Client: The target is an ArsR family transcriptional regulator from Thermodesulfobacteriota: MENAATLFKALAEPIRLRILALLKDGELCVCDLTETLALPQSTVSRHLAVLRTAGWIRGRKGGSWTYYSLAREPGAAGAALLDPLLGLLAATPEAARDREALAERLRAKEDGRCA

The starting minibinder is: DKEAFKYIIKIFKYFISAAQRTGMSKEELKKKLLEFLNAFLDEEGFSEEEKEEAISFVKKALGL

Co-folded model of the target and the binder:
Amino acid sequence: MENAATLFKALAEPIRLRILALLKDGELCVCDLTETLALPQSTVSRHLAVLRTAGWIRGRKGGSWTYYSLAREPGAAGAALLDPLLGLLAATPEAARDREALAERLRAKEDGRCA
Amino acid sequence: DKEAFKYIIKIFKYFISAAQRTGMSKEELKKKLLEFLNAFLDEEGFSEEEKEEAISFVKKALGL
């Protein structure tokens, strides 16, 4: 890890921890995160940029939307820490509530659009 | 580096507060926090002596 301070500074924000917990089971688009967290897209996008720059997540283009996932590849700065971190996150009350809200969001989507 | 430990302590304080709200046992929380800390120290290549010192420092900072 070349910049451990940057890596952990990215975790020193409850919103960013909630984002990581939501990505546990696979990639999500930015709209899934904004709807689930009930936060403005600009706020969520800023936190995603911090996590991406620190090496906790990666993005890919999927048509007109960007999809985010946990950076699990061996060269990723946080990869070795993800499983212990997710174990801690599962113990928070936010994790259960966010998981339920995500499930509701995903069921409500008609055609997979971010909106 | 020492700045990384500043943030680690801040993150651990958050988890301690969250665990009080969920009813997780103090021992289960400590186990999970140490698993996370050990994973980081291993990735940084800390010797066993350095790991013991780092763990002791973090425990003191958190009152554990």

Consultant: All structures and outcomes here are computed predictions, so real binding may differ.

Client: Is binding tighter or looser after D1Y+I11F+M24L+E44K in the binder?

Consultant: Far looser, by prediction. I11, on the binder's first helix, rests against target F8 and L11. Phenylalanine leaves F8 and reaches target L17, L85 and L88, while binder F15 loses L85. The larger ring may crowd its neighbour, though the other three substitutions, at marginal contacts, could contribute. The starting design remains the reference, our best so far.

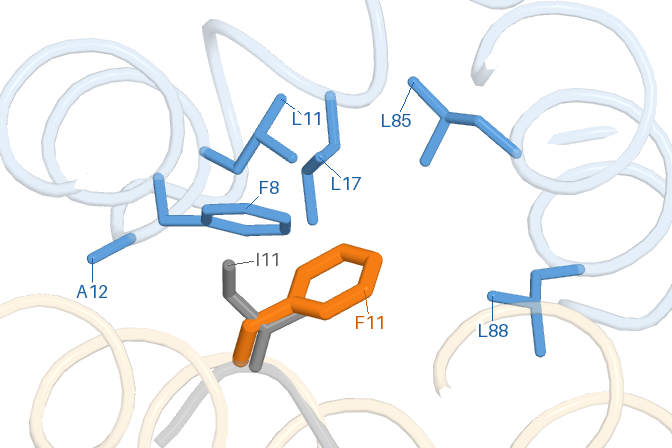
I11F, with the old side chain gray, the new one orange, and target F8, L11, L17, L85 and L88 blue. Here and below, any dashes link polar atoms that lie close in one sampled model; the text goes by what most predictions agree on, which may be fewer bonds.

Client: Would you expect E43Q to loosen the binder's hold?

Consultant: No, the predicted hold is about the same. On the second helix, E43 lies against target M1 and A80, whereas glutamine hydrogen-bonds to the backbone of target A77. Binder F40 also picks up target L81. It looks like an even trade, and the reference stays.

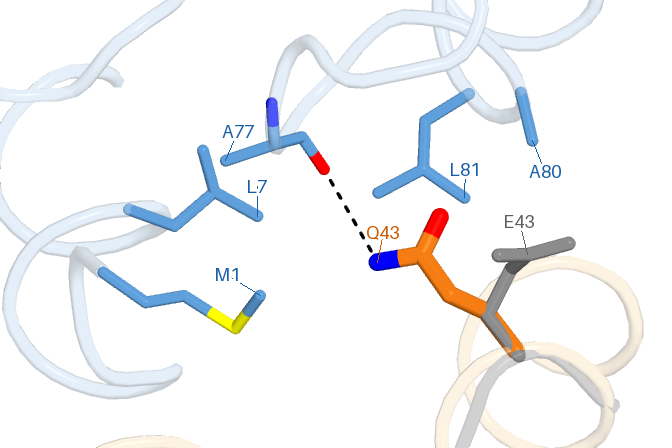
E43Q with target M1, A77, A80 and L81.

Client: Does the I8S variant bind less well than the reference?

Consultant: Yes, far less well in the prediction. I8 sits against target F8, and with serine there the binder cannot be placed reliably. A small polar side chain is probably a poor partner for that hydrophobic ring.

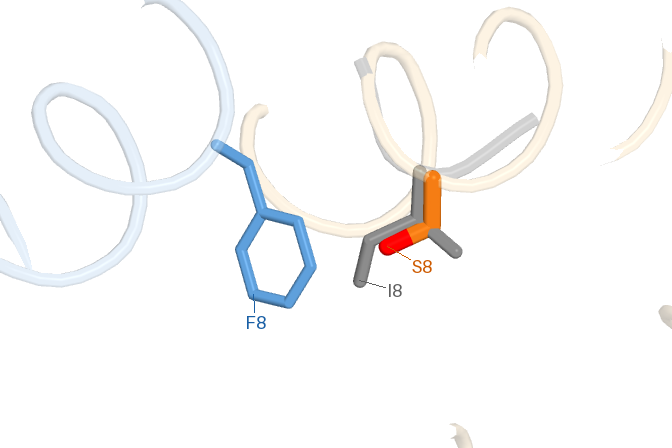
I8S beside target F8.

Client: Tighter or looser after A4V+A18E+T22E+A39V?

Consultant: Neither, really, as modelled, so none is kept. Binder V4 extends its contact from target A4 to A5 and F8, and V39 settles against target L81 and P84. However, T22E gives up a hydrogen bond to the backbone of target A91, and A18E puts negative charge near target E94. That glutamate loses its salt bridge with binder R21, though it gains a hydrogen bond from Y14. Better packing and poorer electrostatics may cancel.

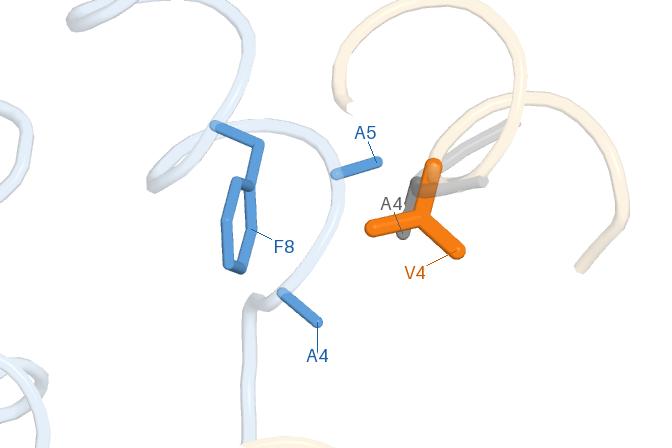
Binder A4V with target A4, A5 and F8.

Client: Would you expect Y7Q+I11A+L33V+E35Y to loosen the hold?

Consultant: Yes, the predicted hold loosens greatly. Q7 loses the tyrosine's contacts with target F8 and K9, A11 no longer reaches target L11, and V33 only grazes target L88. Y35 does meet target P84, but the binder shifts and its Y14 leaves target P14 and L17. Shrinking three interface side chains plausibly undermines the fit, though their effects can't be separated.

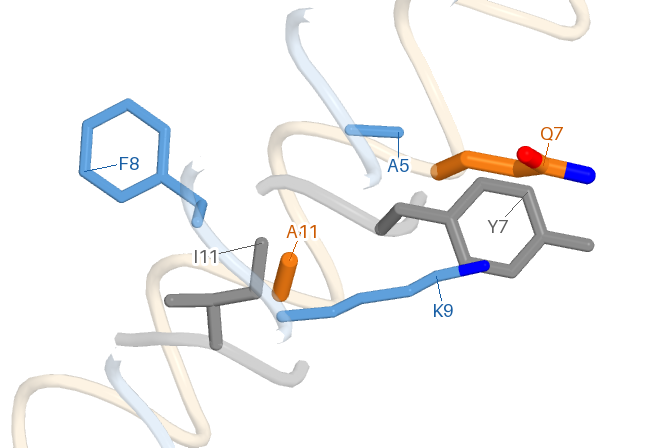
I11A and Y7Q with target A5, F8 and K9, the old binder laid onto the new pose.

Client: Does the F40N variant bind less well than the reference?

Consultant: Yes, it is predicted to bind far less well. F40, on the second helix, covers target M1, A4 and F8, and asparagine leaves no dependable pose. As with I8S, the likely cause is a polar group replacing hydrophobic cover around target F8.

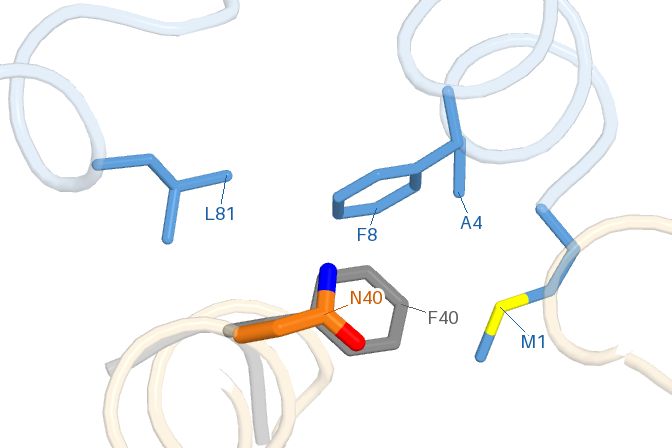
F40N with target M1, A4, F8 and L81.

Client: Tighter or looser after Y7I?

Consultant: Much looser, by prediction. Isoleucine still touches target F8 and K9 and even adds A5, so the contacts don't explain it. Perhaps tyrosine's flat ring fits against the aromatic ring and lysine chain better than a branched side chain can.

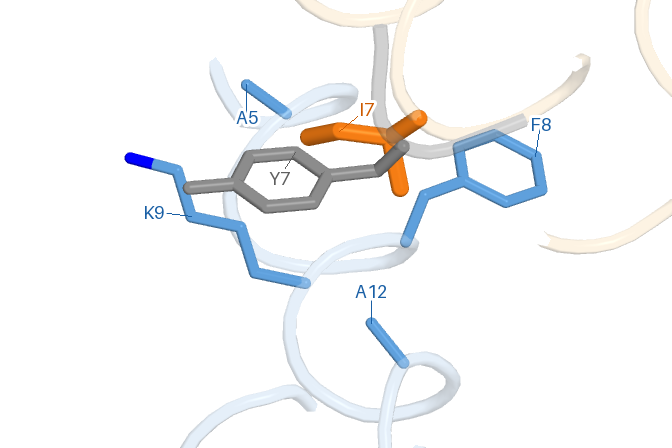
Y7I with target A5, F8, K9 and A12.

Client: Would you expect E3W+F15M+F40M+E44Y to weaken the hold?

Consultant: Yes, I'd expect a large loss. F15 lies among target L85, L88, L89 and T92, and methionine misses L85. M40 keeps target F8 but exchanges M1 and A4 for L81. W3 finds no lasting partner, and although Y44 reaches target A4 and F8, binder I11 loses F8. Flexible methionines may fill these sites less well than rings, but this step isolates neither.

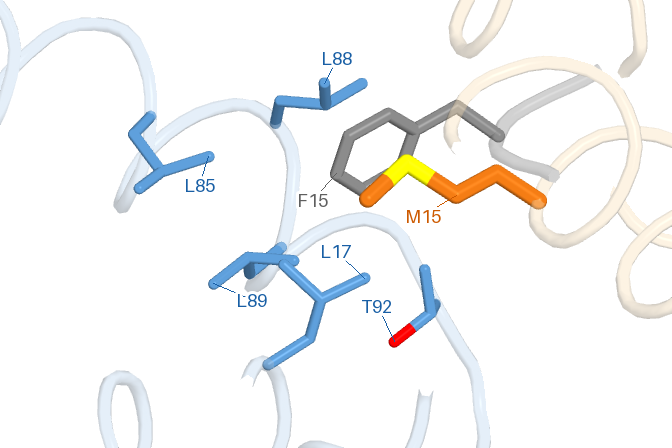
F15M with target L85, L88, L89 and T92.

Client: Does the K32Y variant bind less well than the reference?

Consultant: Yes, far less well, as computed. Both side chains lie against target G87 and L88 from the second helix, so the contacts offer no explanation. Lysine's charge or flexibility might matter.

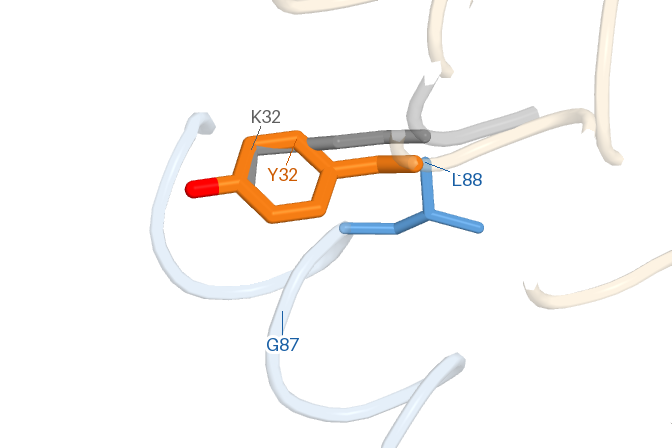
K32Y beside target G87 and L88.

Client: Tighter or looser after I8V+F15D+E35K+A39V?

Consultant: Far looser in the prediction, with no trustworthy pose. My main suspect is F15D, since burying a charge among the target's leucines is costly. But I8V also trims a partner of target F8, and the other two substitutions alter the edge near target P84, so the blame is uncertain.

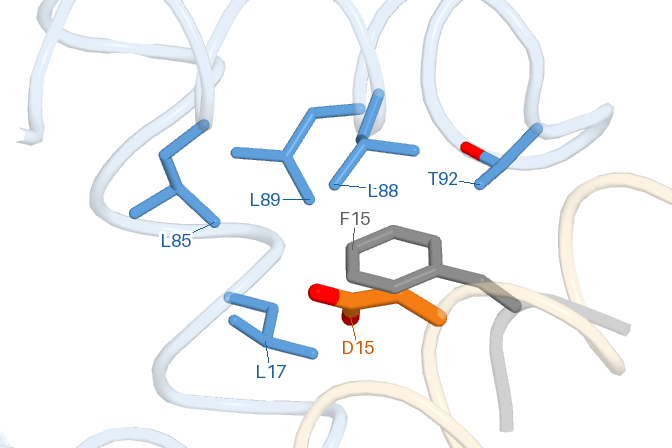
F15D with target L85, L88, L89 and T92, the variant laid onto the earlier design's pose.

Client: Would you expect D1T to loosen the hold?

Consultant: Yes, the modelled hold loosens. D1, at the binder's tip, only brushes target A5, while threonine rests on target M1. That new contact doesn't account for the loss, and the starting design is still the reference.

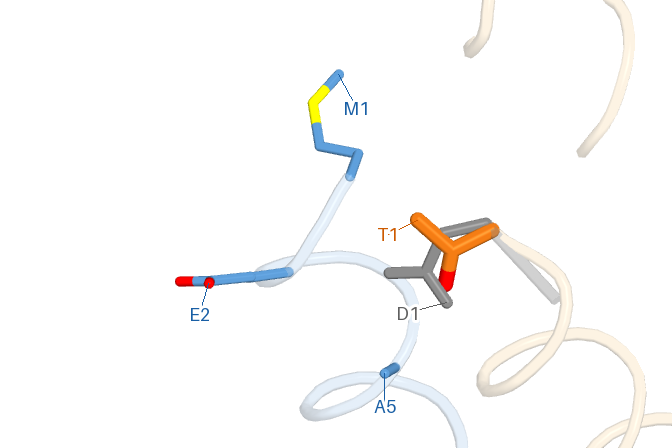
D1T with target M1, E2 and A5.

Client: Does D1I+F15I+R21H+K32Y bind less well than the reference?

Consultant: Yes, predicted binding is much weaker. I15 retains target L88 and L89 but misses L85 and T92, and H21 loses the salt bridge to target E94. Binder L33 and L36's predecessor F36 both leave target L88, while I1 hardly engages. K32Y was already damaging alone, so the cost of the others is unclear.

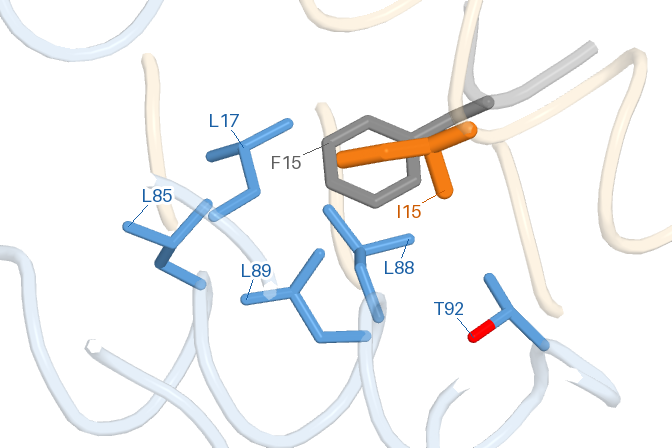
F15I with target L85, L88, L89 and T92.

Client: Tighter or looser after K2S+A4V+A19L+E35K?

Consultant: Tighter, by prediction, and this becomes the reference. A19 had no stable contact, but leucine reaches target A91 and T92, taking over from binder M24 and A18. V4 again spans target A4, A5 and F8. S2 stays off the target, and K35 only skims target P84. Extra hydrophobic packing at both ends of the first helix is a plausible reason, though no substitution earns the credit alone.

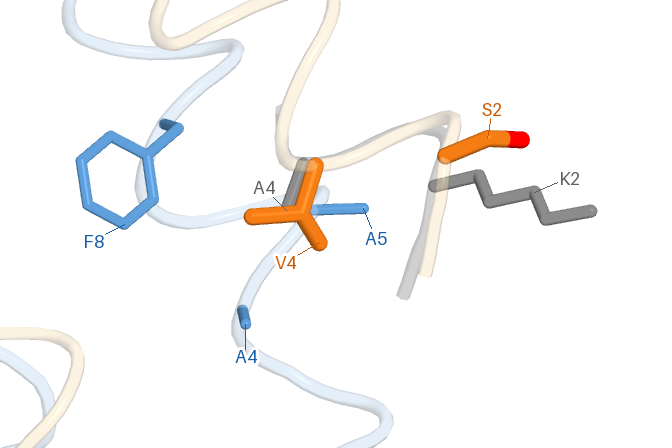
Binder A4V and K2S with target A4, A5 and F8.

Client: Would you expect K10S to loosen this new reference's hold?

Consultant: No, the expected hold is essentially unchanged. K10 leans on target A12 and serine lets go, which suggests that contact is dispensable, perhaps because binder I11 also covers A12. The reference keeps K10.

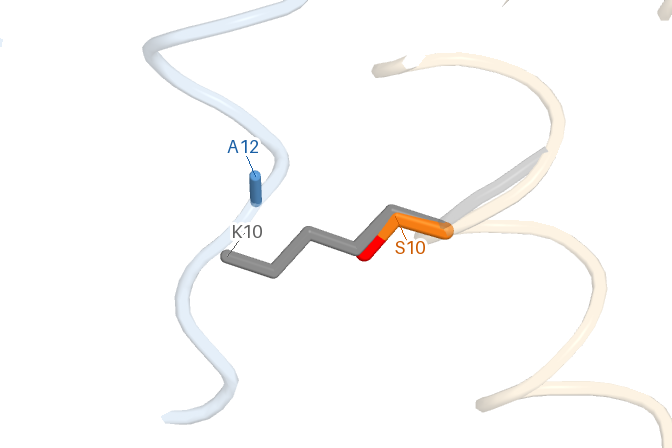
K10S beside target A12.

Client: Does V4A+Y14I+K32L+K35L bind less well than the reference?

Consultant: Yes, far less well by prediction, and no reliable pose emerges. V4A removes the valine's wider reach, Y14I takes away the ring lying on target P14 and L17, and the leucines replace charges near target L88 and P84. Any of these could contribute.

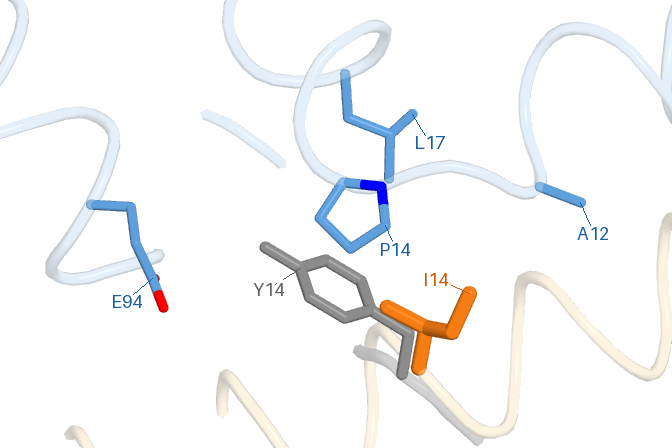
Y14I with target P14, L17 and E94, the variant laid onto the earlier design's pose.

Client: Tighter or looser after K10V+I11N+A18N+L33R?

Consultant: Much looser as modelled, and the binder's placement becomes uncertain. I11 was nestled against target F8, L11 and A12, and L33 against target L88. An amide and a charge probably suit those nonpolar sites badly. Binder positions 10 and 18 look more peripheral, but this step can't clear them.

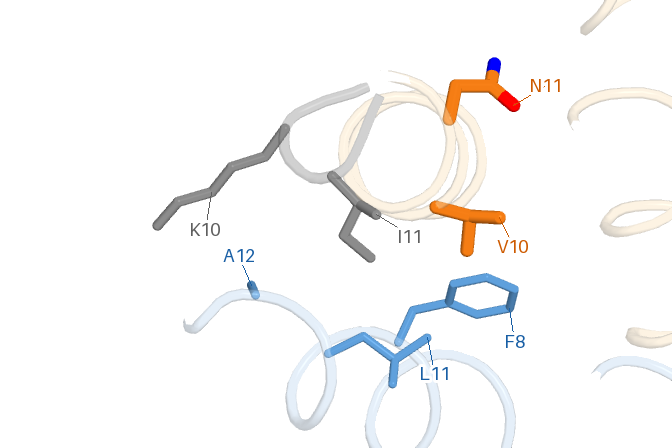
I11N and K10V with target F8, L11 and A12, the variant laid onto the earlier design's pose.

Client: Would you expect F36L to loosen the hold?

Consultant: No, it is predicted to tighten it, and L36 joins the reference. On the second helix, F36 touches target F8, L81, P84, L85 and L88, and leucine keeps P84, L85 and L88. A smaller hydrophobic side chain may sit more comfortably against that target helix, even while touching less of the target.

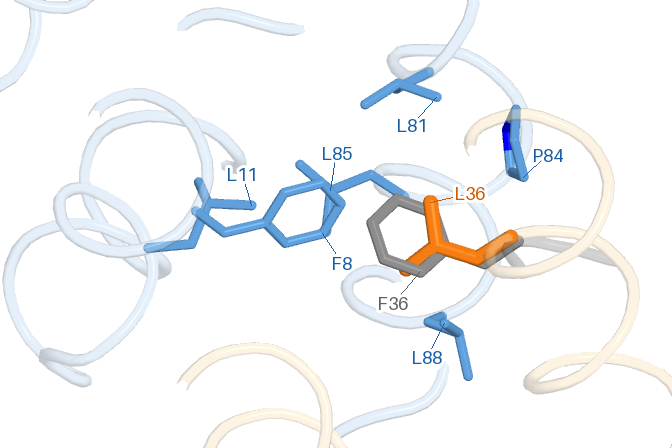
F36L with target F8, L81, P84, L85 and L88.

Client: Does V4Y+F15I+L36Y+A39Y bind less well than the reference?

Consultant: Yes, computed binding is far weaker. Y4 loses target F8, and I15 again misses target L85 and T92. Y36 keeps the leucine's partners, while Y39 meets target A80, L81 and P84 and hydrogen-bonds to the A80 backbone. Binder K35 and E43 lose their contacts nearby. The tyrosines may be too bulky, and losing the F15 ring probably adds to the cost.

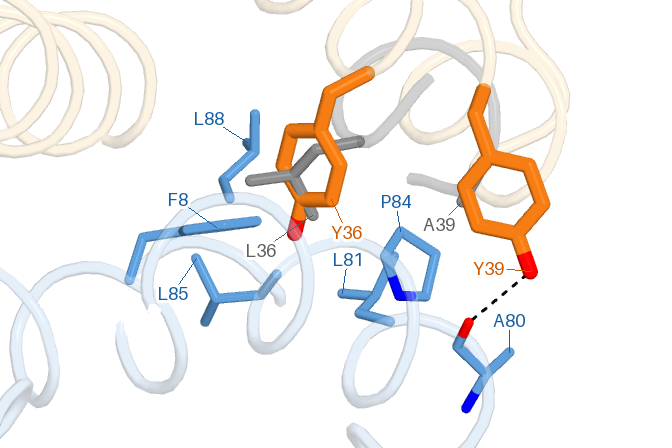
L36Y and A39Y with target A80, L81, P84, L85 and L88.

Client: Tighter or looser after D1S+E43Q+F57Y+K59E?

Consultant: Tighter in the prediction, and all four are carried forward. Q43 swaps contact with target A80 for a hydrogen bond to the backbone of target A77, though E43Q alone made little difference earlier. Position 1 and the third helix's positions 57 and 59 have no persistent target contact before or after. They might affect the binder's own fold or charge, but the contacts leave the gain unexplained.

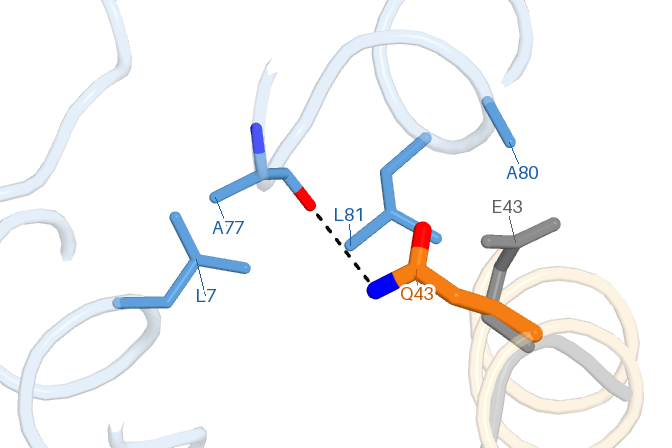
E43Q with target L7, A77, A80 and L81.

Client: Which design is best overall?

Consultant: The one carrying D1S+K2S+A4V+A19L+E35K+F36L+E43Q+F57Y+K59E. It is predicted to bind far better than the start, with a confidently modelled interface: SSEVFKYIIKIFKYFISALQRTGMSKEELKKKLLKLLNAFLDQEGFSEEEKEEAISYVEKALGL

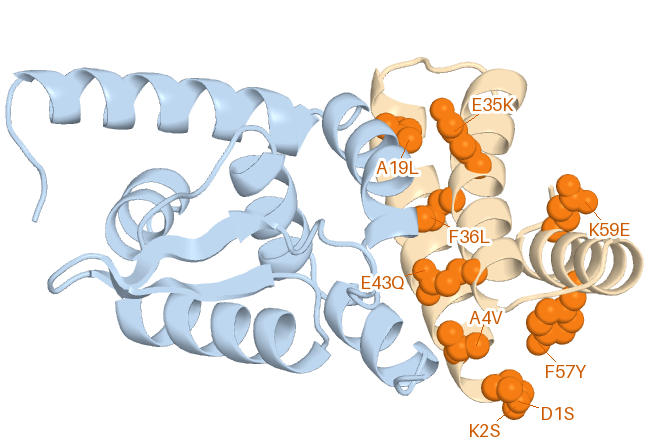
The final complex, with the target pale blue, the binder pale orange and side chains that differ from the start as orange spheres.

Client: So what does this target want from a binder?

Consultant: The predictions favor well-fitted hydrophobic cover over two adjoining patches. Around target F8, the binder uses aromatic Y7 and F40 and aliphatic V4, I8 and I11, with single substitutions giving the clearest evidence for 7, 8 and 40. Along target P84 to T92, they favor phenylalanine at binder position 15 and leucines at 19, 33 and 36, although only 36 was changed alone. At the rim, the best design keeps Y14 on target P14 and L17, K32 on target L88, and R21 paired with target E94.

The predictions argue against polar or charged side chains in either patch, isoleucine at 7, tyrosine at 32 and, more tentatively, negative charge near target E94. They also discourage adding bulk just to gain contacts, since at 36 the smaller side chain is preferred.